# Fitting a nanobody to a Post-SET domain-containing protein

This site, on a Post-SET domain-containing protein from Sordariomycetes, posed a mixed chemical problem. A binder had to cover aromatic, aliphatic and proline side chains while also accommodating exposed loop backbone and a charged helix nearby. All structures here were computed, and every verdict on binding came from a prediction of the interface, with nothing measured.

Target sequence: MAPIKPHWVQPSHPDIQEVIVNEAAFTTKSISKISLPPFGLFAKLEFPPCTMAPKPTYATVQMDRDKHFDLNSDLLYINHSCEPSLIFDTSSMTVIAGPKGLKPGDELTFFYPSTEWYMAQPFDCLCGAPTCRGRIAGARDMTSAQLEGMWLNRHIRDLLEERDAGLKAKQEANGTDGTDGTNGTDGTDGTGRVNGVDAAPKADPAPAPAGAQRRGPTSRELSGEMGGDTAVQV

Starting nanobody (VHH): QLQLVESGGGLVQAGGSLRLSCTASGSIGYAGWFRQGPGKEREFVASISSSGSSTYYVDSVKGRFTISRDNAKNTLYLQMNSLKSEDTAVYYCAALPYSTDESGVHWGKGTRVTVSS

Structure prediction before any mutation:
Amino acid sequence: MAPIKPHWVQPSHPDIQEVIVNEAAFTTKSISKISLPPFGLFAKLEFPPCTMAPKPTYATVQMDRDKHFDLNSDLLYINHSCEPSLIFDTSSMTVIAGPKGLKPGDELTFFYPSTEWYMAQPFDCLCGAPTCRGRIAGARDMTSAQLEGMWLNRHIRDLLEERDAGLKAKQEANGTDGTDGTNGTDGTDGTGRVNGVDAAPKADPAPAPAGAQRRGPTSRELSGEMGGDTAVQV
Amino acid sequence: QLQLVESGGGLVQAGGSLRLSCTASGSIGYAGWFRQGPGKEREFVASISSSGSSTYYVDSVKGRFTISRDNAKNTLYLQMNSLKSEDTAVYYCAALPYSTDESGVHWGKGTRVTVSS
Repeated sequence: MAPIKPHWVQPSHPDIQEVIVNEAAFTTKSISKISLPPFGLFAKLEFPPCTMAPKPTYATVQMDRDKHFDLNSDLLYINHSCEPSLIFDTSSMTVIAGPKGLKPGDELTFFYPSTEWYMAQPFDCLCGAPTCRGRIAGARDMTSAQLEGMWLNRHIRDLLEERDAGLKAKQEANGTDGTDGTNGTDGTDGTGRVNGVDAAPKADPAPAPAGAQRRGPTSRELSGEMGGDTAVQV
Repeated sequence: QLQLVESGGGLVQAGGSLRLSCTASGSIGYAGWFRQGPGKEREFVASISSSGSSTYYVDSVKGRFTISRDNAKNTLYLQMNSLKSEDTAVYYCAALPYSTDESGVHWGKGTRVTVSS
């Protein structure tokens, strides 16, 4: 699947956001043009321009257990950070400043696992923060230690509780005799695959796509060129 | 609905100290203190990360005020030392809940602090 070309008028948020494009590195980043106190409103996620998406893509944001939406604006270019400047709060459909507040010139970022349960293309985070969580995936595939201290949307917290309860029930069933608690590939009801999408493939195919890069923090729209979600292969 | 209840306000002489508390009816994530002086807009005072590992302050209170939290008690604190008449305000607790049934930032009703000169 090709990267999404903007079908909206750019800039979409000229008073609050500047998008900086590095064509040579195939990266983008977003810069704040405003100051906000902690928890101040940066933007509303209104419909329109947002639209419900029938399937997740690298360009969607997950808003509930099984609902996704397209941003259809430059808000799409807001990258990941493990010390994010923004919170996407899908229960109020707002983007607000985090506990540091926001100053002009700050990079606009959010914690991708705070909205995304599953990501088809995990990445190694380059945010540079002392608290960097390393490899970033959907919350399903991150450890409790990697998620510690982060604000997470309700659908993510609920799904984590379900995953953790399933793992605990599995460990208790196995604890004394080691029966069909099985191989740890289960995460839901004690059988079947829970996280099997990214179980490491045994045979890794072609070597790297070229020295096309070193990606900075993965933009959701840029990573689509290399893989995409579960519905699309490169 | 998440409820935030502030306490510990009162009348104090300049140079004195007060400790404010904010008890939440449920788990809270990011949190902070704001204040509104007479005839002024509400302004930020201090904020704290969900784990308590990071704190932030407006310049006018740095070195005098300390924000902290006790997550086992769902309680946020503001220790205010070396109080000045400019600190006179209604102080509000603010928090993002962990429950998504509750939209956006939640606010307490405030506790009044009066610093006599």

Numbering runs sequentially along each chain rather than by an antibody scheme. In the starting model, binder Tyr30 and Leu96 both lay against target Phe39 and Trp151, while binder Tyr98 and Thr100 reached the helix. Each variant was built on and compared with the best design up to that point, called the reference.

## G29N

Relative to the starting reference, G29N was predicted to favor complex formation strongly. Binder Gly29 had only grazed target Trp151. Asn29 rested against that ring and hydrogen-bonded to the backbone of target Met150, although binder Tyr98 lost its own packing on the tryptophan. A short amide probably suited this spot because it could add contact surface and satisfy an exposed backbone group at once. G29N was carried forward.

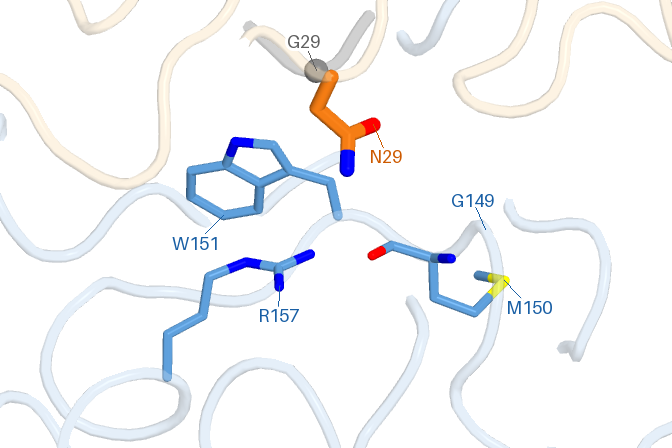
G29N is shown with the old residue in gray, the new one in orange, and target Gly149, Met150, Trp151 and Arg157 in blue. Dashes in these pictures mark polar contacts in a single prediction; some don't hold up in repeat predictions, and the text doesn't count them.

## S99E

Predicted affinity after S99E stood below that of the reference. Binder Ser99 had no steady partner at this stage, and Glu99 merely brushed target Arg157. Opposite charges can look like an easy pairing, but no salt bridge appeared, so the carboxylate may have given up some hydration for little return. Serine stayed.

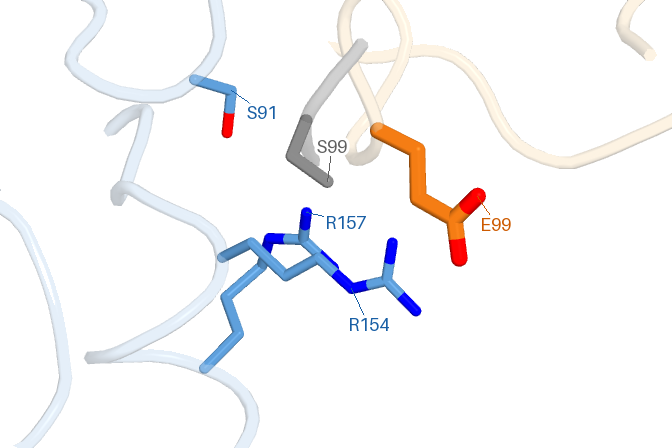
S99E is shown with target Ser91, Arg154 and Arg157.

## L96R

For L96R, the predicted outcome was a large loss of affinity. Binder Leu96 had leaned on target Trp151. Arginine kept that contact, added one with target Ile96 and formed a salt bridge to target Asp89. The likely cost was placing a charged group in largely hydrophobic surroundings, which a salt bridge does not always repay. Leucine was retained.

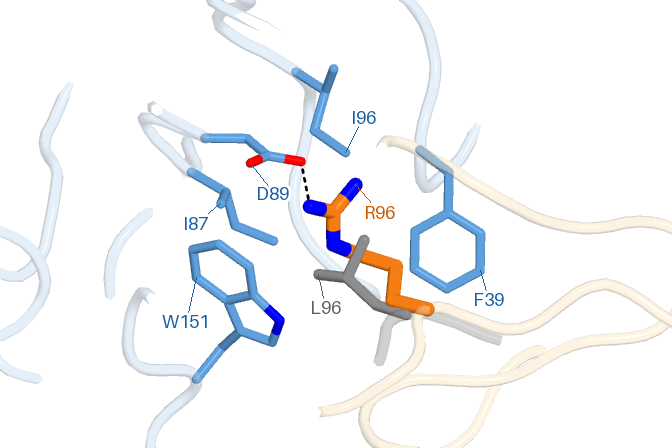
L96R is shown with target Phe39, Ile87, Asp89, Ile96 and Trp151.

## E102S

As a variant of the reference, E102S was a stronger binder in the prediction. Binder Glu102 had made no lasting contact, and Ser102 only skimmed target Arg157. Elsewhere, binder Ala94 met target Phe39, and the backbone of binder Thr100 gained a hydrogen bond to target Arg154. Removing a long, charged side chain may have let the loop settle more favorably. E102S joined G29N in the reference.

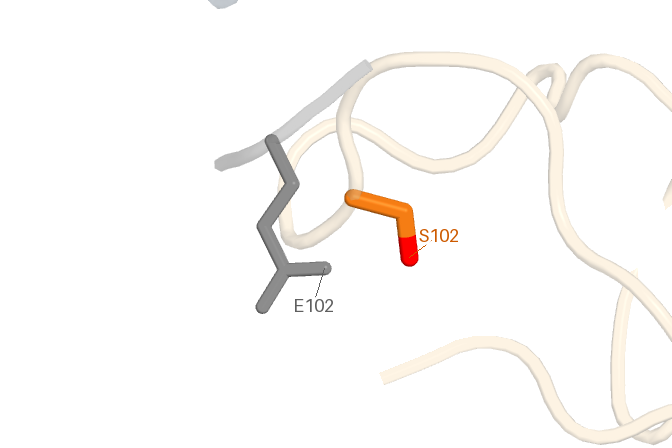
E102S is shown with the old binder laid onto the new pose and no target residue near enough to draw.

## S47N

With S47N, modelled binding got much worse. Binder Ser47 had sat against target Pro38 and hydrogen-bonded to the backbone of target Pro99. The asparagine variant could not be placed reliably, so its contacts were unknown. Perhaps the longer amide did not fit where a hydroxyl had. The substitution was dropped.

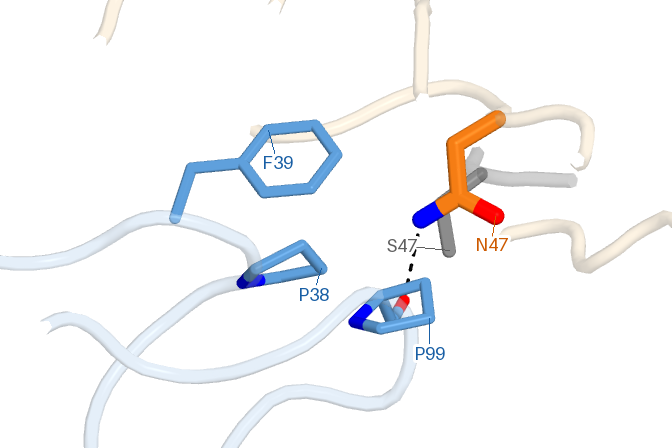
S47N is shown with target Pro38, Phe39 and Pro99.

## A31Y

Compared with the reference, A31Y was predicted to disfavor complex formation sharply. Alanine and tyrosine alike made only glancing contact with target Phe39. Binder Leu96 gained packing on target Ile96, but binder Asn29 and Ser99 lost their hydrogen bonds to the target, and binder Phe34 came off target Phe39. The bulky ring apparently disturbed its neighbors without adding much itself, and alanine was kept.

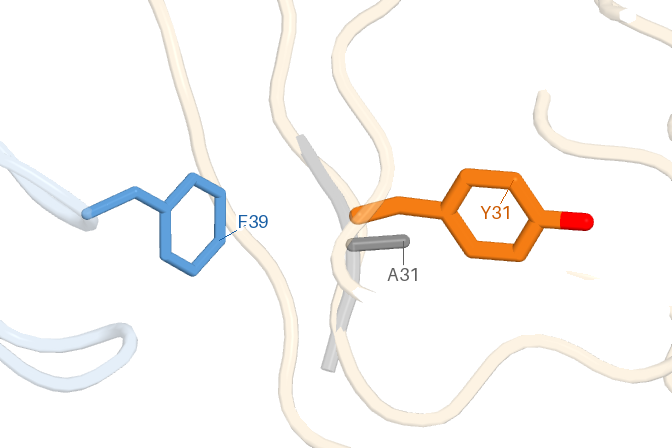
A31Y is shown with target Phe39.

## Y30G and S99N

Computed affinity after Y30G and S99N stood far below that of the reference. Binder Tyr30 had packed against target Phe39, Ile87, Pro99 and Trp151, whereas glycine scarcely reached the phenylalanine and proline. Binder Asn99 lacked the backbone hydrogen bond that serine had made to target Arg157, and binder Asn29 lost its bond to target Met150. Removing the ring was the likelier cause, but neither substitution was tested alone. Both were discarded.

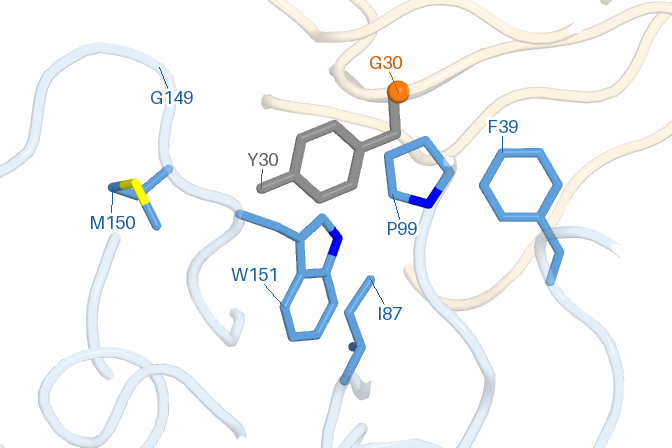
Y30G is shown with target Phe39, Ile87, Pro99, Gly149, Met150 and Trp151.

## G104Y

The prediction for G104Y was a steep loss of affinity. Binder Gly104 had lightly touched target Asp89, and tyrosine found new packing on target Ser92 and Ile96. Meanwhile, binder Pro97 and Ser99 lost their backbone hydrogen bonds to target Trp151 and Arg157, and binder Ala94 left target Phe39. The loop may have needed glycine's small size or backbone freedom, and glycine remained.

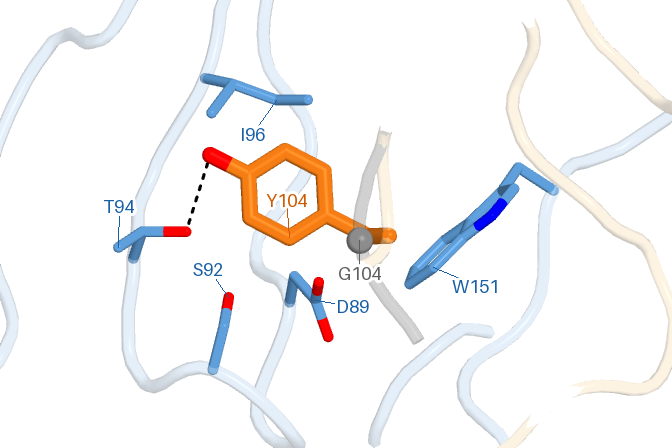
G104Y is shown with target Asp89, Ser92, Thr94, Ile96 and Trp151.

## L96I

The L96I variant was predicted to be a much weaker binder than the reference. Isoleucine preserved leucine's contact with target Trp151 and added target Phe39, while binder Tyr98 gained packing on target Arg157. However, binder Ser99 lost its backbone bond to that arginine, and binder Thr100 no longer lay against target Arg157 and Asp158. Branching closer to the backbone may have shifted the loop that followed. Leucine stayed in place.

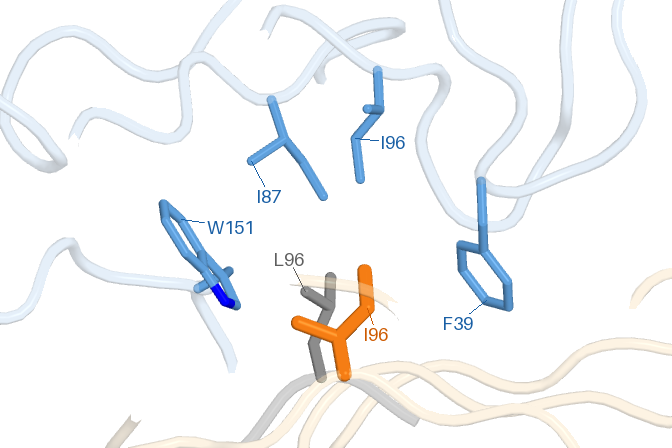
Binder L96I is shown with target Phe39, Ile87, Ile96 and Trp151.

## S103G and V105P

When it came to S103G with V105P, predicted binding got far worse. Binder residue 103 traded a faint contact with target Ser91 for equally faint ones with target Ser92 and Thr94. Binder Pro105 met target Phe39, as valine had.

The whole pose shifted, though. Binder Ser49 replaced Ser50 against target Gly149, and binder Tyr98 gained packing on target Arg157, while binder Asn29 lost its bond to target Met150 and binder Ser47 left target Pro38. Glycine and proline both alter backbone preferences, so either could have been responsible. Neither was kept.

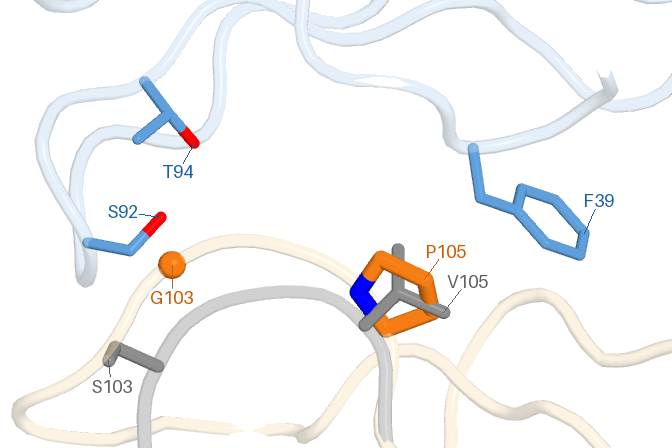
S103G and V105P are shown with target Phe39, Ser92 and Thr94, with the old binder laid onto the new pose.

## T100Y

Against the reference, T100Y appeared in the model to disfavor complex formation. Binder Thr100 had made a backbone hydrogen bond to target Arg154 and nestled against target Arg157 and Asp158. Tyrosine stretched along target Arg154, Arg157 and Glu161 and hydrogen-bonded to the glutamate, but the backbone bond was gone. A compact side chain probably let the main chain approach the helix more closely. Threonine was retained.

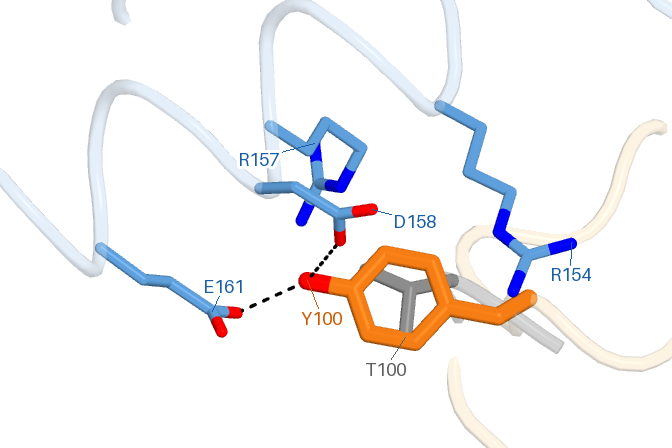
T100Y is shown with target Arg154, Arg157, Asp158 and Glu161.

## Y98T and S99T

Expected affinity after Y98T and S99T stood above that of the reference. Binder Thr98 gave up tyrosine's backbone hydrogen bond to target Arg157 and only grazed that residue. Binder Thr99 preserved serine's backbone bond to the same arginine, and binder Ser103 gained one. The pair may have reshaped the loop around the guanidinium group, though their contributions could not be separated. Both entered the reference.

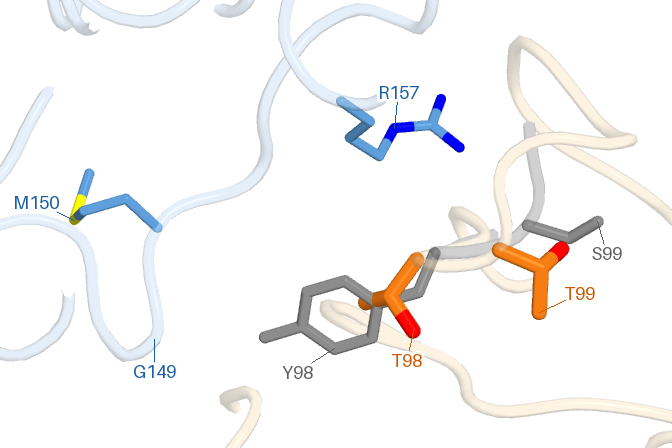
Y98T and S99T are shown with target Gly149, Met150 and Arg157.

## S50V

For S50V, the computed result was a loss of affinity. Serine and valine at binder position 50 both sat against target Gly149, so the contacts did not explain the difference. Serine was kept.

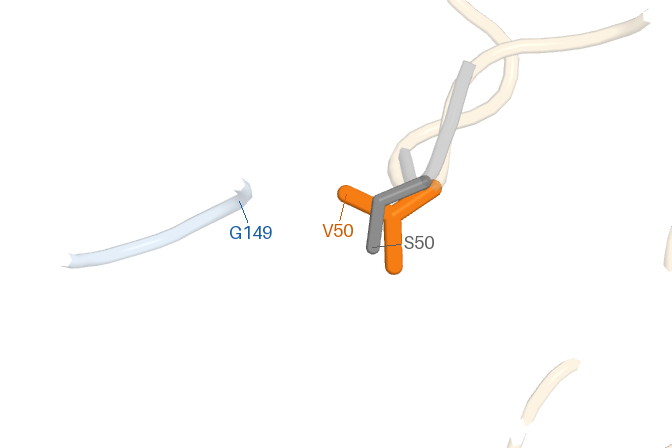
S50V is shown with target Gly149.

## P97W

As a variant of the reference, P97W was modelled as a weaker binder. The backbone hydrogen bond from binder residue 97 to target Trp151 survived, and binder Gly104 gained one to target Asp89. But binder Leu96 came off target Phe39, and binder Thr100 lost its bond to target Arg154 and its packing on target Arg157. Proline's rigidity may have helped position those neighbors, and it was left in place.

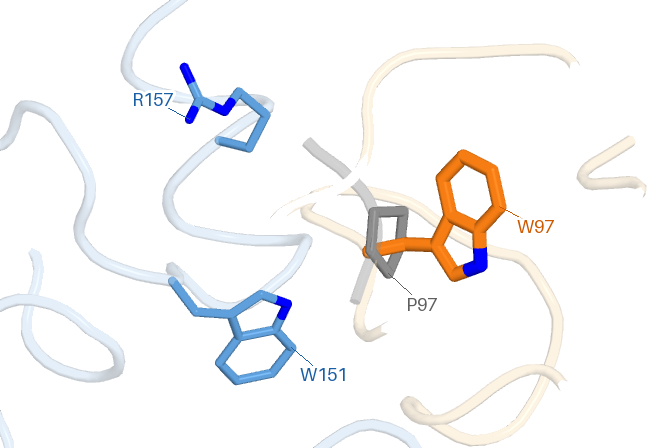
P97W is shown with target Trp151 and Arg157.

## L96I on the Y98T and S99T background

When L96I was tried beside the two new threonines, predicted binding again got much worse. Leucine and isoleucine both contacted target Phe39 and Trp151. Binder Ser47, Ser50 and Thr98 picked up interactions, but binder Asn29 lost its bond to target Met150, and target Arg157 lost packing from binder Thr100 and a backbone bond from binder Ser102. The repeated result suggested that shape mattered here as well as hydrophobicity. The substitution was not adopted.

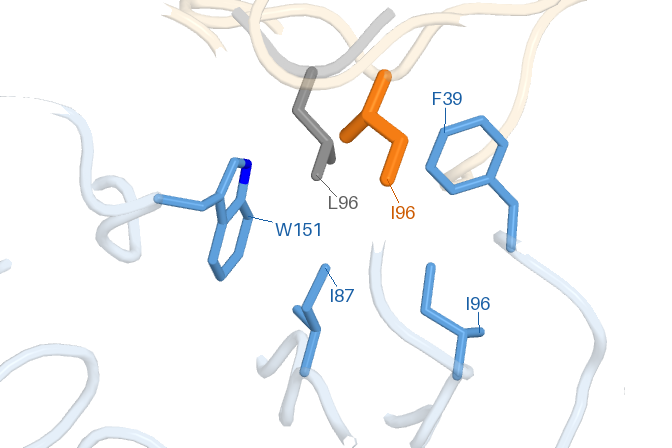
Binder L96I is shown with target Phe39, Ile87, Ile96 and Trp151.

## The design with G29N, Y98T, S99T and E102S

The best design carried these four substitutions. It was predicted to bind far better than the starting nanobody, and its interface was modelled with confidence.

Final sequence: QLQLVESGGGLVQAGGSLRLSCTASGSINYAGWFRQGPGKEREFVASISSSGSSTYYVDSVKGRFTISRDNAKNTLYLQMNSLKSEDTAVYYCAALPTTTDSSGVHWGKGTRVTVSS

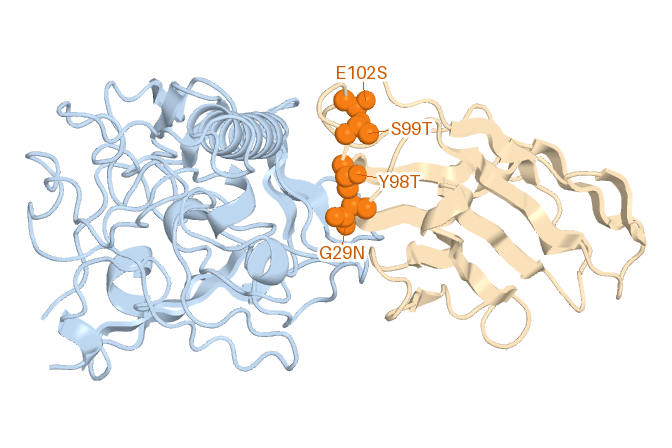
The final complex is shown with the target in pale blue, the binder in pale orange and the substituted side chains as orange spheres.

## What the predictions favored

At the hydrophobic patch around target Phe39 and Trp151, the predictions favored a binder with an aromatic Tyr30 and specifically leucine at 96, supported by its Phe34, Ala94 and Val105. Binder Phe44 and Tyr56 covered the neighboring target prolines. Exposed target backbone suited short polar side chains, with binder Asn29 bonding to target Gly149 and Met150, binder Ser47 bonding to target Pro99, and binder Ser50 resting on target Gly149.

At the charged helix, the favored loop was built from small, uncharged residues. The backbones of binder Thr99, Ser102 and Ser103 held target Arg157, and binder Thr100 bonded to target Arg154 and Glu161, with binder Pro97 and Gly104 probably setting the loop's shape.

On the binder, the predictions argued against large aromatics at 31, 97, 100 and 104, glutamate at 99 or 102, arginine or isoleucine at 96, asparagine at 47 and valine at 50. New side-chain contacts generally did not make up for disturbing the backbone hydrogen bonds already in place.